The nanobody covered a mostly helical surface of the HGH1 homolog from Rhagoletis pomonella, where two helices and the loop between them present a mix of hydrophobic and charged side chains. Every structure and binding effect described here came from computation, with nothing measured at the bench.

Target sequence: MANAETSEDAHTATIKELITFMHPTQRLDLKAVALTHVLSLTGSEEGKKAILTLDDVLVALFNLTNDDNHTVAKDAILSLINLSAEGEGAIRVYETAKSLIPVRRYFYIFA

Starting nanobody sequence: QVQLVESGGGLVQPGRSLRLSCAASGYTISSGFTAWYRQAPGKQRELVASIFRGGFIHYADSVKGRFTISRDNGKNTVYLQMNSLKPEDTAVYYCNVKGSDYWGQGTQVTVSS

Modelled complex:
Amino acid sequence: MANAETSEDAHTATIKELITFMHPTQRLDLKAVALTHVLSLTGSEEGKKAILTLDDVLVALFNLTNDDNHTVAKDAILSLINLSAEGEGAIRVYETAKSLIPVRRYFYIFA
Amino acid sequence: QVQLVESGGGLVQPGRSLRLSCAASGYTISSGFTAWYRQAPGKQRELVASIFRGGFIHYADSVKGRFTISRDNGKNTVYLQMNSLKPEDTAVYYCNVKGSDYWGQGTQVTVSS
Repeated sequence: MANAETSEDAHTATIKELITFMHPTQRLDLKAVALTHVLSLTGSEEGKKAILTLDDVLVALFNLTNDDNHTVAKDAILSLINLSAEGEGAIRVYETAKSLIPVRRYFYIFA
Repeated sequence: QVQLVESGGGLVQPGRSLRLSCAASGYTISSGFTAWYRQAPGKQRELVASIFRGGFIHYADSVKGRFTISRDNGKNTVYLQMNSLKPEDTAVYYCNVKGSDYWGQGTQVTVSS
């Protein structure tokens, strides 16, 4: 049986490649390419679904919201806004944000 | 060592077409990301078109519908077909790949009456 070569599989492969562009110390032109593409994908339900299948993209977006380059940071923020607009995206973005809070500070608050 | 050679530029009248080529050595075009950029005098280099390993393609809004990126894996070459050229497309055009800090000389495209 041949492996499924669906449009979702093609999106997943591309998004995994984009994640490698999204490291904070990456070349600016590659970060810009990645954010342009990710933001474009958040403009459709199919694109949002593809992004939300991969936790690493959300973490990468959060890390880039404080990027030194204003356009990269803005596009990361806009992408997260689009992804969190409703439904599972809102839950996933919230849970990713919560997981980035240091565990030591979290336990102190509830101790 | 990765080497990228751009060619196919020239002086053309508005509305005409050009086809740019990016020939690669030391890098397999089908194995990763390739993109075309352009830089006009006094402006920052900007992304024009990109093609990802899986074949997904993205275009800048300013060229969408007029430019087409493609690749020939047998020739290890990426192309940019530029139709309906406008004076604002005047720039030096470069290709680049992920994993290379090398930028070639580029190829000059001039669109003028």

Residues are numbered sequentially along each chain, without an antibody numbering scheme.

The first mutant was G32L/H58R. The binder's Gly32, in CDR1, only grazed the target's Glu17, while His58, in CDR2, lay against the target's His37. Once both mutations were in the sequence, predicted affinity was far lower than for the starting design. The mutant could not be placed reliably on the target, and either larger side chain might have been responsible.

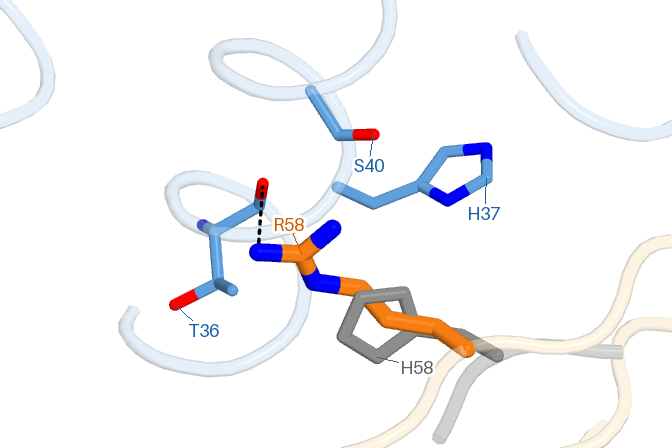
H58R beside the target's Thr36, His37 and Ser40, with the old side chain in gray, the new one in orange and target residues in blue. Only one of the repeated predictions is pictured each time, with dashes for its possible hydrogen bonds; only those that persist from model to model count as bonds in the text.

Next came F33R/G99R. Phe33 of CDR1 rested on the target's Phe21, Leu30 and Val33 and hydrogen-bonded through its backbone to Glu17; Gly99 of CDR3 just brushed the target's Arg27. Relative to the starting design, computed affinity was sharply lowered, and no trustworthy binding mode emerged. One arginine would have faced a hydrophobic patch and the other a like charge, so both were plausible liabilities.

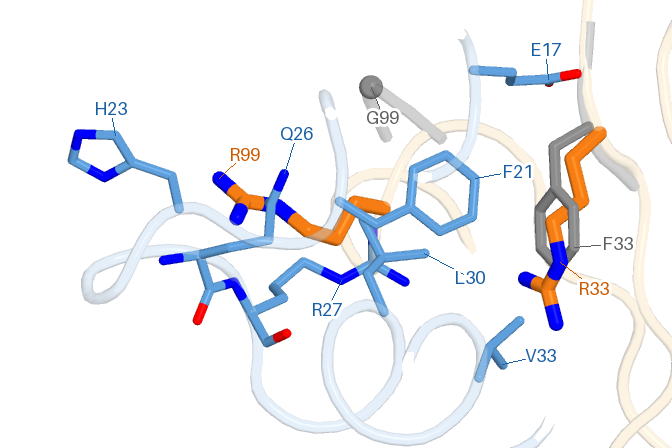
F33R/G99R laid onto the earlier design's pose, near target residues including Glu17, Phe21, Arg27, Leu30 and Val33.

D101F changed a CDR3 aspartate that made only marginal contact with the target's Arg27. With this mutation, the modelled complex seemed much more loosely bound, and its geometry was uncertain. So faint a contact hardly explained the loss, though the aspartate may have offered longer-range attraction to the arginine or helped shape CDR3.

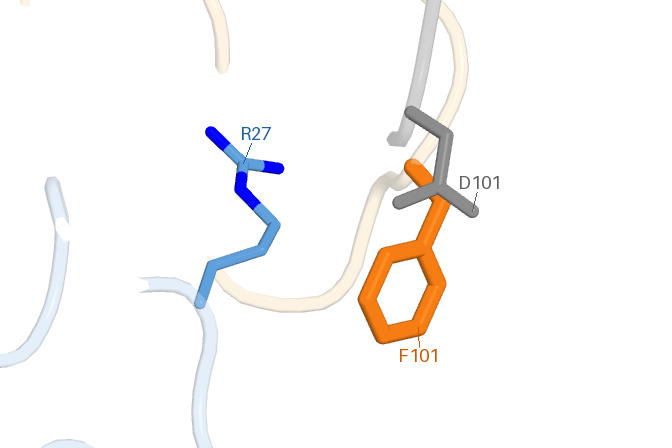
D101F and the target's Arg27.

D101Y replaced the same aspartate, at the fringe of the target's Arg27, with tyrosine. Once it was in place, predicted affinity was lower than at the start, although the drop was smaller than with phenylalanine. The binding mode was again unresolved, and a hydroxyl apparently could not stand in for the carboxylate.

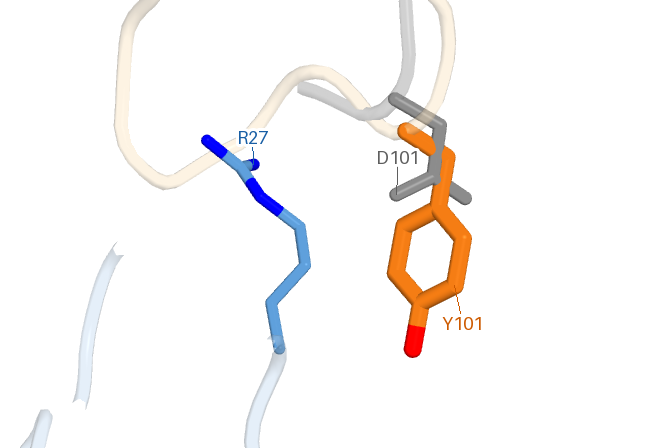
D101Y next to the target's Arg27.

D101I tried a branched aliphatic side chain at that lightly contacting position. Against the starting design, expected affinity was lowered, with no dependable placement on the target. All three replacements were larger and uncharged, so either added bulk or lost charge could have been the common cause.

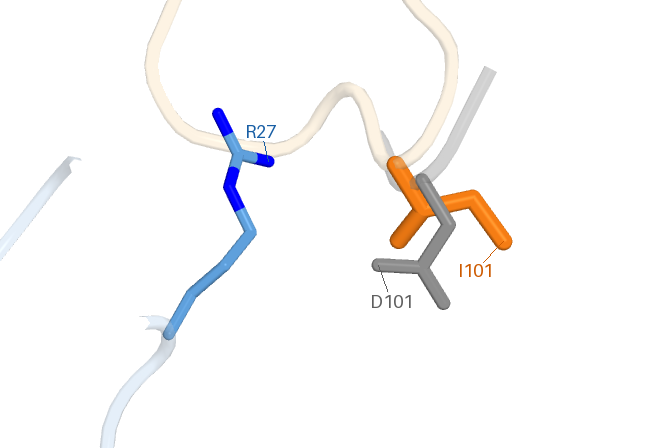
D101I with the target's Arg27.

F33M/S100Y altered both the ring on the target's Phe21, Leu30 and Val33 and the CDR3 serine whose backbone hydrogen-bonded to the target's Arg27. With this pair, the modelled complex seemed far more loosely bound. There was no credible pose to inspect, and the effect of the flexible methionine could not be separated from that of the bulky tyrosine.

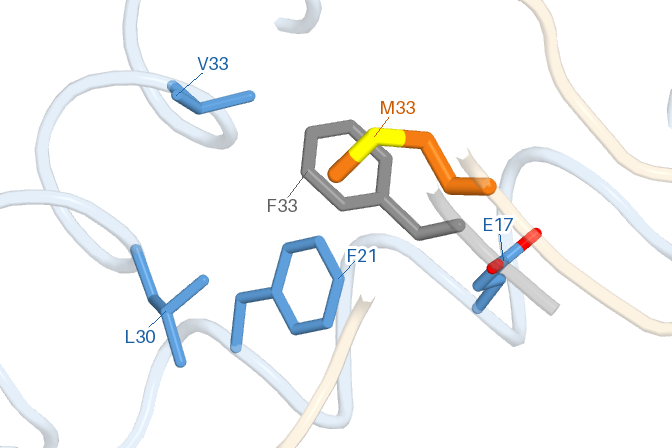
F33M among the target's Glu17, Phe21, Leu30 and Val33.

I57P changed a CDR2 residue that had no persistent contact with the target. Once the proline was in, predicted affinity was higher, and this mutant became the best design so far. Pro57 also stayed off the target, but its neighbors adjusted: the binder's Gly54 gained a backbone hydrogen bond to the target's Thr14, and His58 gained a hydrogen bond to His37, while Phe52 lost its contact with Glu17. Proline restricts the backbone, so it may have held CDR2 in a shape that suited these helices.

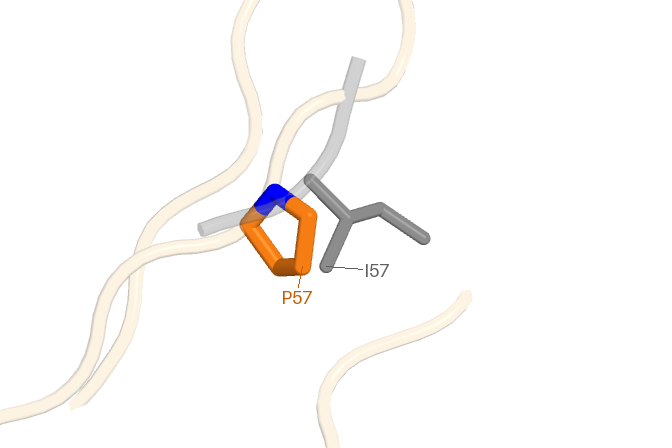
I57P, with no target residue close enough to be drawn.

On that background, G54L put a side chain on the glycine whose backbone now bonded to the target's Thr14. Relative to the best design so far, computed affinity was greatly lowered, and the pose became unreliable. Leucine was perhaps too bulky and nonpolar for this spot.

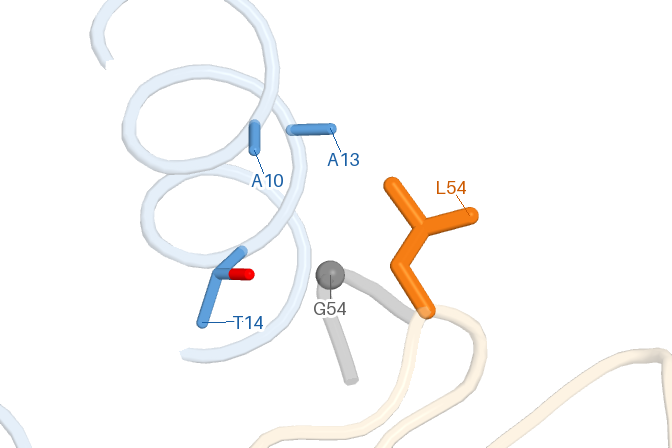
G54L near the target's Ala10, Ala13 and Thr14.

R53K exchanged a CDR2 arginine that leaned on the target's Ala13 and made a backbone hydrogen bond to Glu17. With lysine, the modelled complex seemed about as tightly bound, and the mutation was not kept. The backbone bond survived while the Ala13 contact disappeared, suggesting that the latter contributed little.

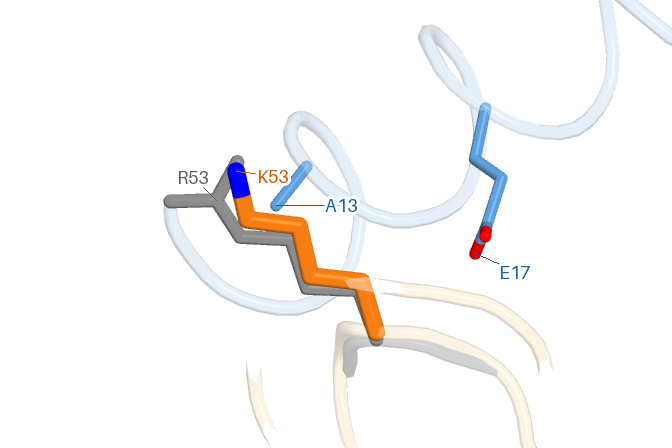
R53K beside the target's Ala13 and Glu17.

F52Y added a hydroxyl to the CDR2 ring nestled among the target's Thr14, Leu18, Phe21, Val33 and His37. Once it was there, predicted affinity was far lower, and no convincing complex was obtained. The ring probably fitted this largely hydrophobic groove too snugly to allow an extra polar group.

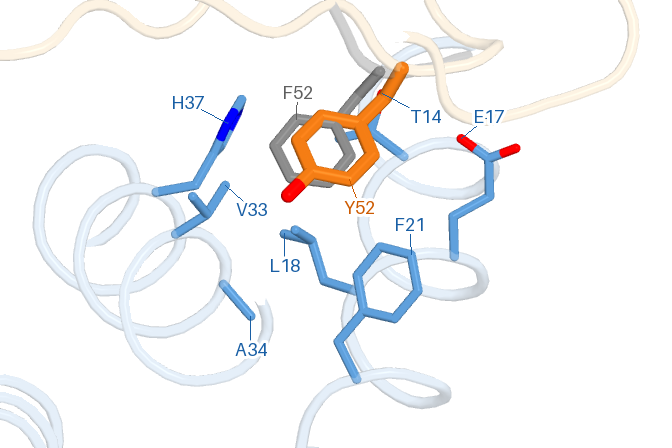
F52Y surrounded by target residues including Thr14, Leu18, Phe21, Val33 and His37.

G54D returned to the glycine that bonded through its backbone to the target's Thr14. Compared with the I57P design, expected affinity was raised, making G54D/I57P the best design so far. Asp54 kept that bond, settled against the target's Ala10 and Thr14, and hydrogen-bonded to His37. The binder's His58 also reached the target's Val33, although Arg53 lost its backbone bond to Glu17 and Phe56 drew away from Thr14. Position 54 thus had room for a side chain, and a short polar one could probably engage the histidine as leucine could not.

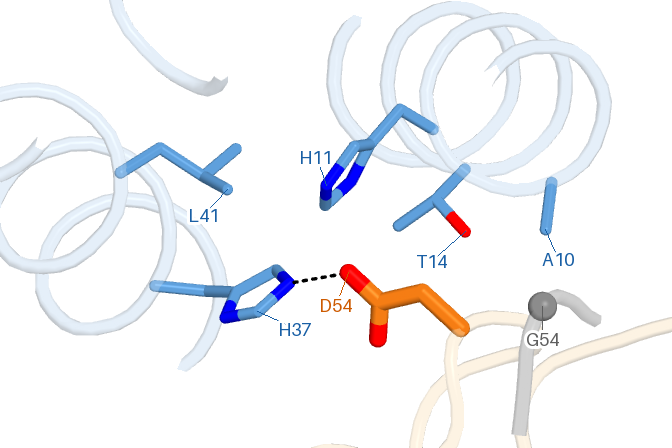
G54D with the target's Ala10, His11, Thr14, His37 and Leu41.

F33S removed the ring that covered the target's Phe21, Leu30 and Val33, at the position whose backbone bonded to Glu17. With serine, the modelled complex seemed just about as tightly bound, and Phe33 was retained. Ser33 gave up the hydrophobic contacts but kept the backbone bond and added another hydrogen bond to Glu17, while the binder's Asp54 gained one to the target's His11. These polar gains may have offset the loss. The ring was dispensable on this background, so its removal alone need not have explained the earlier double mutants.

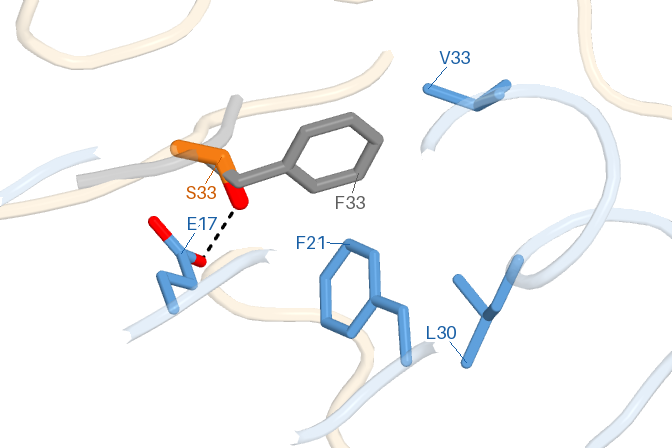
F33S facing the target's Glu17, Phe21, Leu30 and Val33.

F33R/F52H replaced that same ring together with the one lying among the target's Thr14, Leu18, Phe21, Val33 and His37. Once both mutations were in, predicted affinity was far below that of the best design so far, and the binder had no well-defined position. Putting a charge and a polar ring on the same hydrophobic surface was probably costly, but their shares could not be assigned.

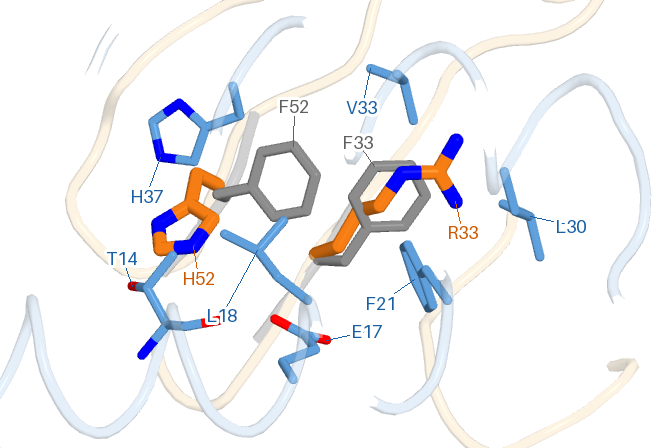
F33R/F52H laid onto the earlier design's pose, with target residues including Glu17, Leu18, Phe21, Val33 and His37.

R53M took the charge from an arginine whose only steady partner by then was the target's Ala13. Relative to the best design so far, computed affinity was essentially neither raised nor lowered, and arginine stayed. Methionine made the same contact, suggesting that the positive charge mattered little here.

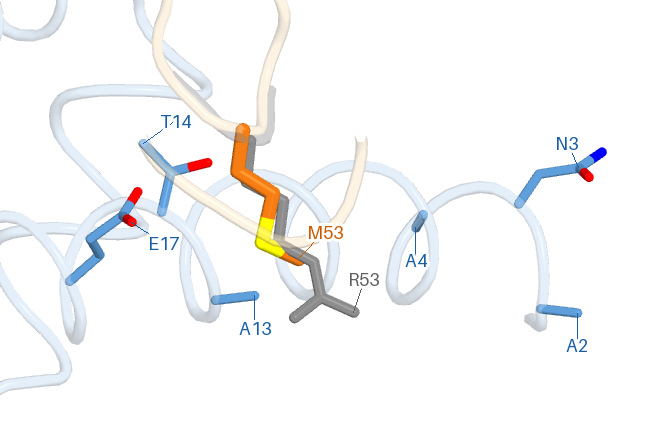
R53M near target residues including Ala13, Thr14 and Glu17.

F52S cut back the ring that sat against the target's Thr14, Leu18, Phe21, Val33 and His37. With this mutation, the modelled complex seemed far more loosely bound and lacked a reliable pose. Serine presumably left the groove unfilled; taken with the tyrosine result, this pointed to a need for both the size and the nonpolar character of phenylalanine.

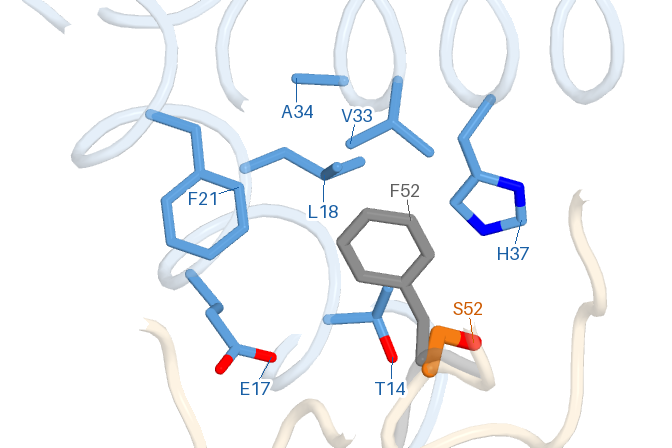
F52S laid onto the earlier design's pose, amid target residues including Thr14, Leu18, Phe21, Val33 and His37.

D54T/H58T changed two CDR2 residues that both hydrogen-bonded to the target's His37. Asp54 also touched Ala10 and Thr14, with a backbone bond to the latter, and His58 lay against Val33, Thr36 and His37. Once both threonines were in, predicted affinity was higher, and both were kept. Thr54 held on to the His37 hydrogen bond and lay against Thr14 and His37, giving up Ala10 and the backbone bond, while Thr58 touched only Val33. The binder's Leu47 reached the target's Asp29, Phe52 traded Thr14 for Ala34, and Arg53 recovered its backbone bond to Glu17. The compact threonines may have let CDR2 seat more comfortably, though neither could be credited alone.

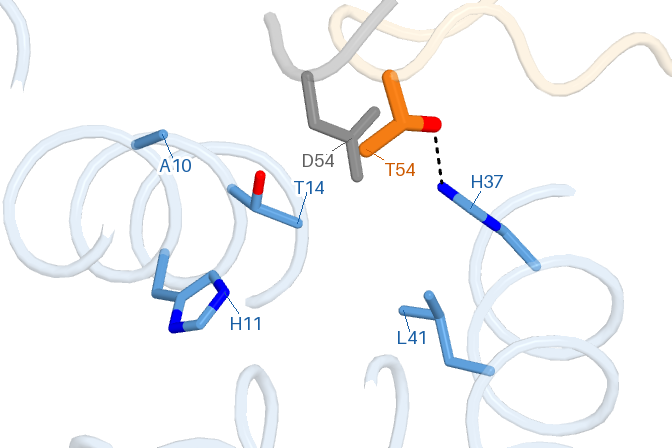
D54T with the target's Ala10, His11, Thr14, His37 and Leu41.

That mutant was the best overall. It differed from the start by G54T/I57P/H58T, all in CDR2, and was predicted to bind far more strongly, with a confidently modelled interface.

Final nanobody sequence: QVQLVESGGGLVQPGRSLRLSCAASGYTISSGFTAWYRQAPGKQRELVASIFRTGFPTYADSVKGRFTISRDNGKNTVYLQMNSLKPEDTAVYYCNVKGSDYWGQGTQVTVSS

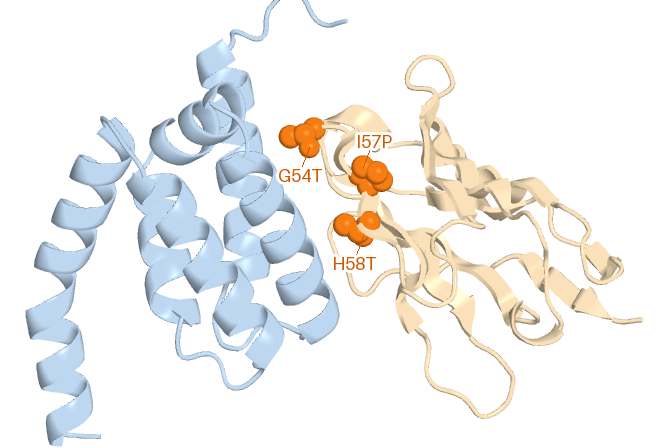
The final complex, with the target in pale blue, the binder in pale orange and the side chains that differ from the start as orange spheres.

For this target, the predictions favored a binder anchored by CDR2, with Phe52 filling the groove lined by the target's Leu18, Phe21, Val33, Ala34 and His37. They favored a short polar residue at binder position 54 that could hydrogen-bond to the target's His37, proline at 57, and threonine at 58, at least when paired with Thr54. The target's Glu17 was held by backbone bonds from binder positions 33 and 53, where side chains had some latitude: phenylalanine or serine at 33, and arginine, lysine or methionine at 53, even though Arg53 formed a salt bridge with the target's Glu5 in the final model.

Around that core, the binder's Phe56 covered the target's Thr36, His37 and Ser40, while framework Tyr37 hydrogen-bonded to the target's Arg27 and Asp29 and Leu47 lay against Asp29 and Val33; none of these binder residues was varied. The predictions argued against tyrosine or serine at binder position 52, leucine at 54, and large uncharged replacements for Asp101. Arginine at 33 also deserved caution, although it was only ever tried alongside another mutation.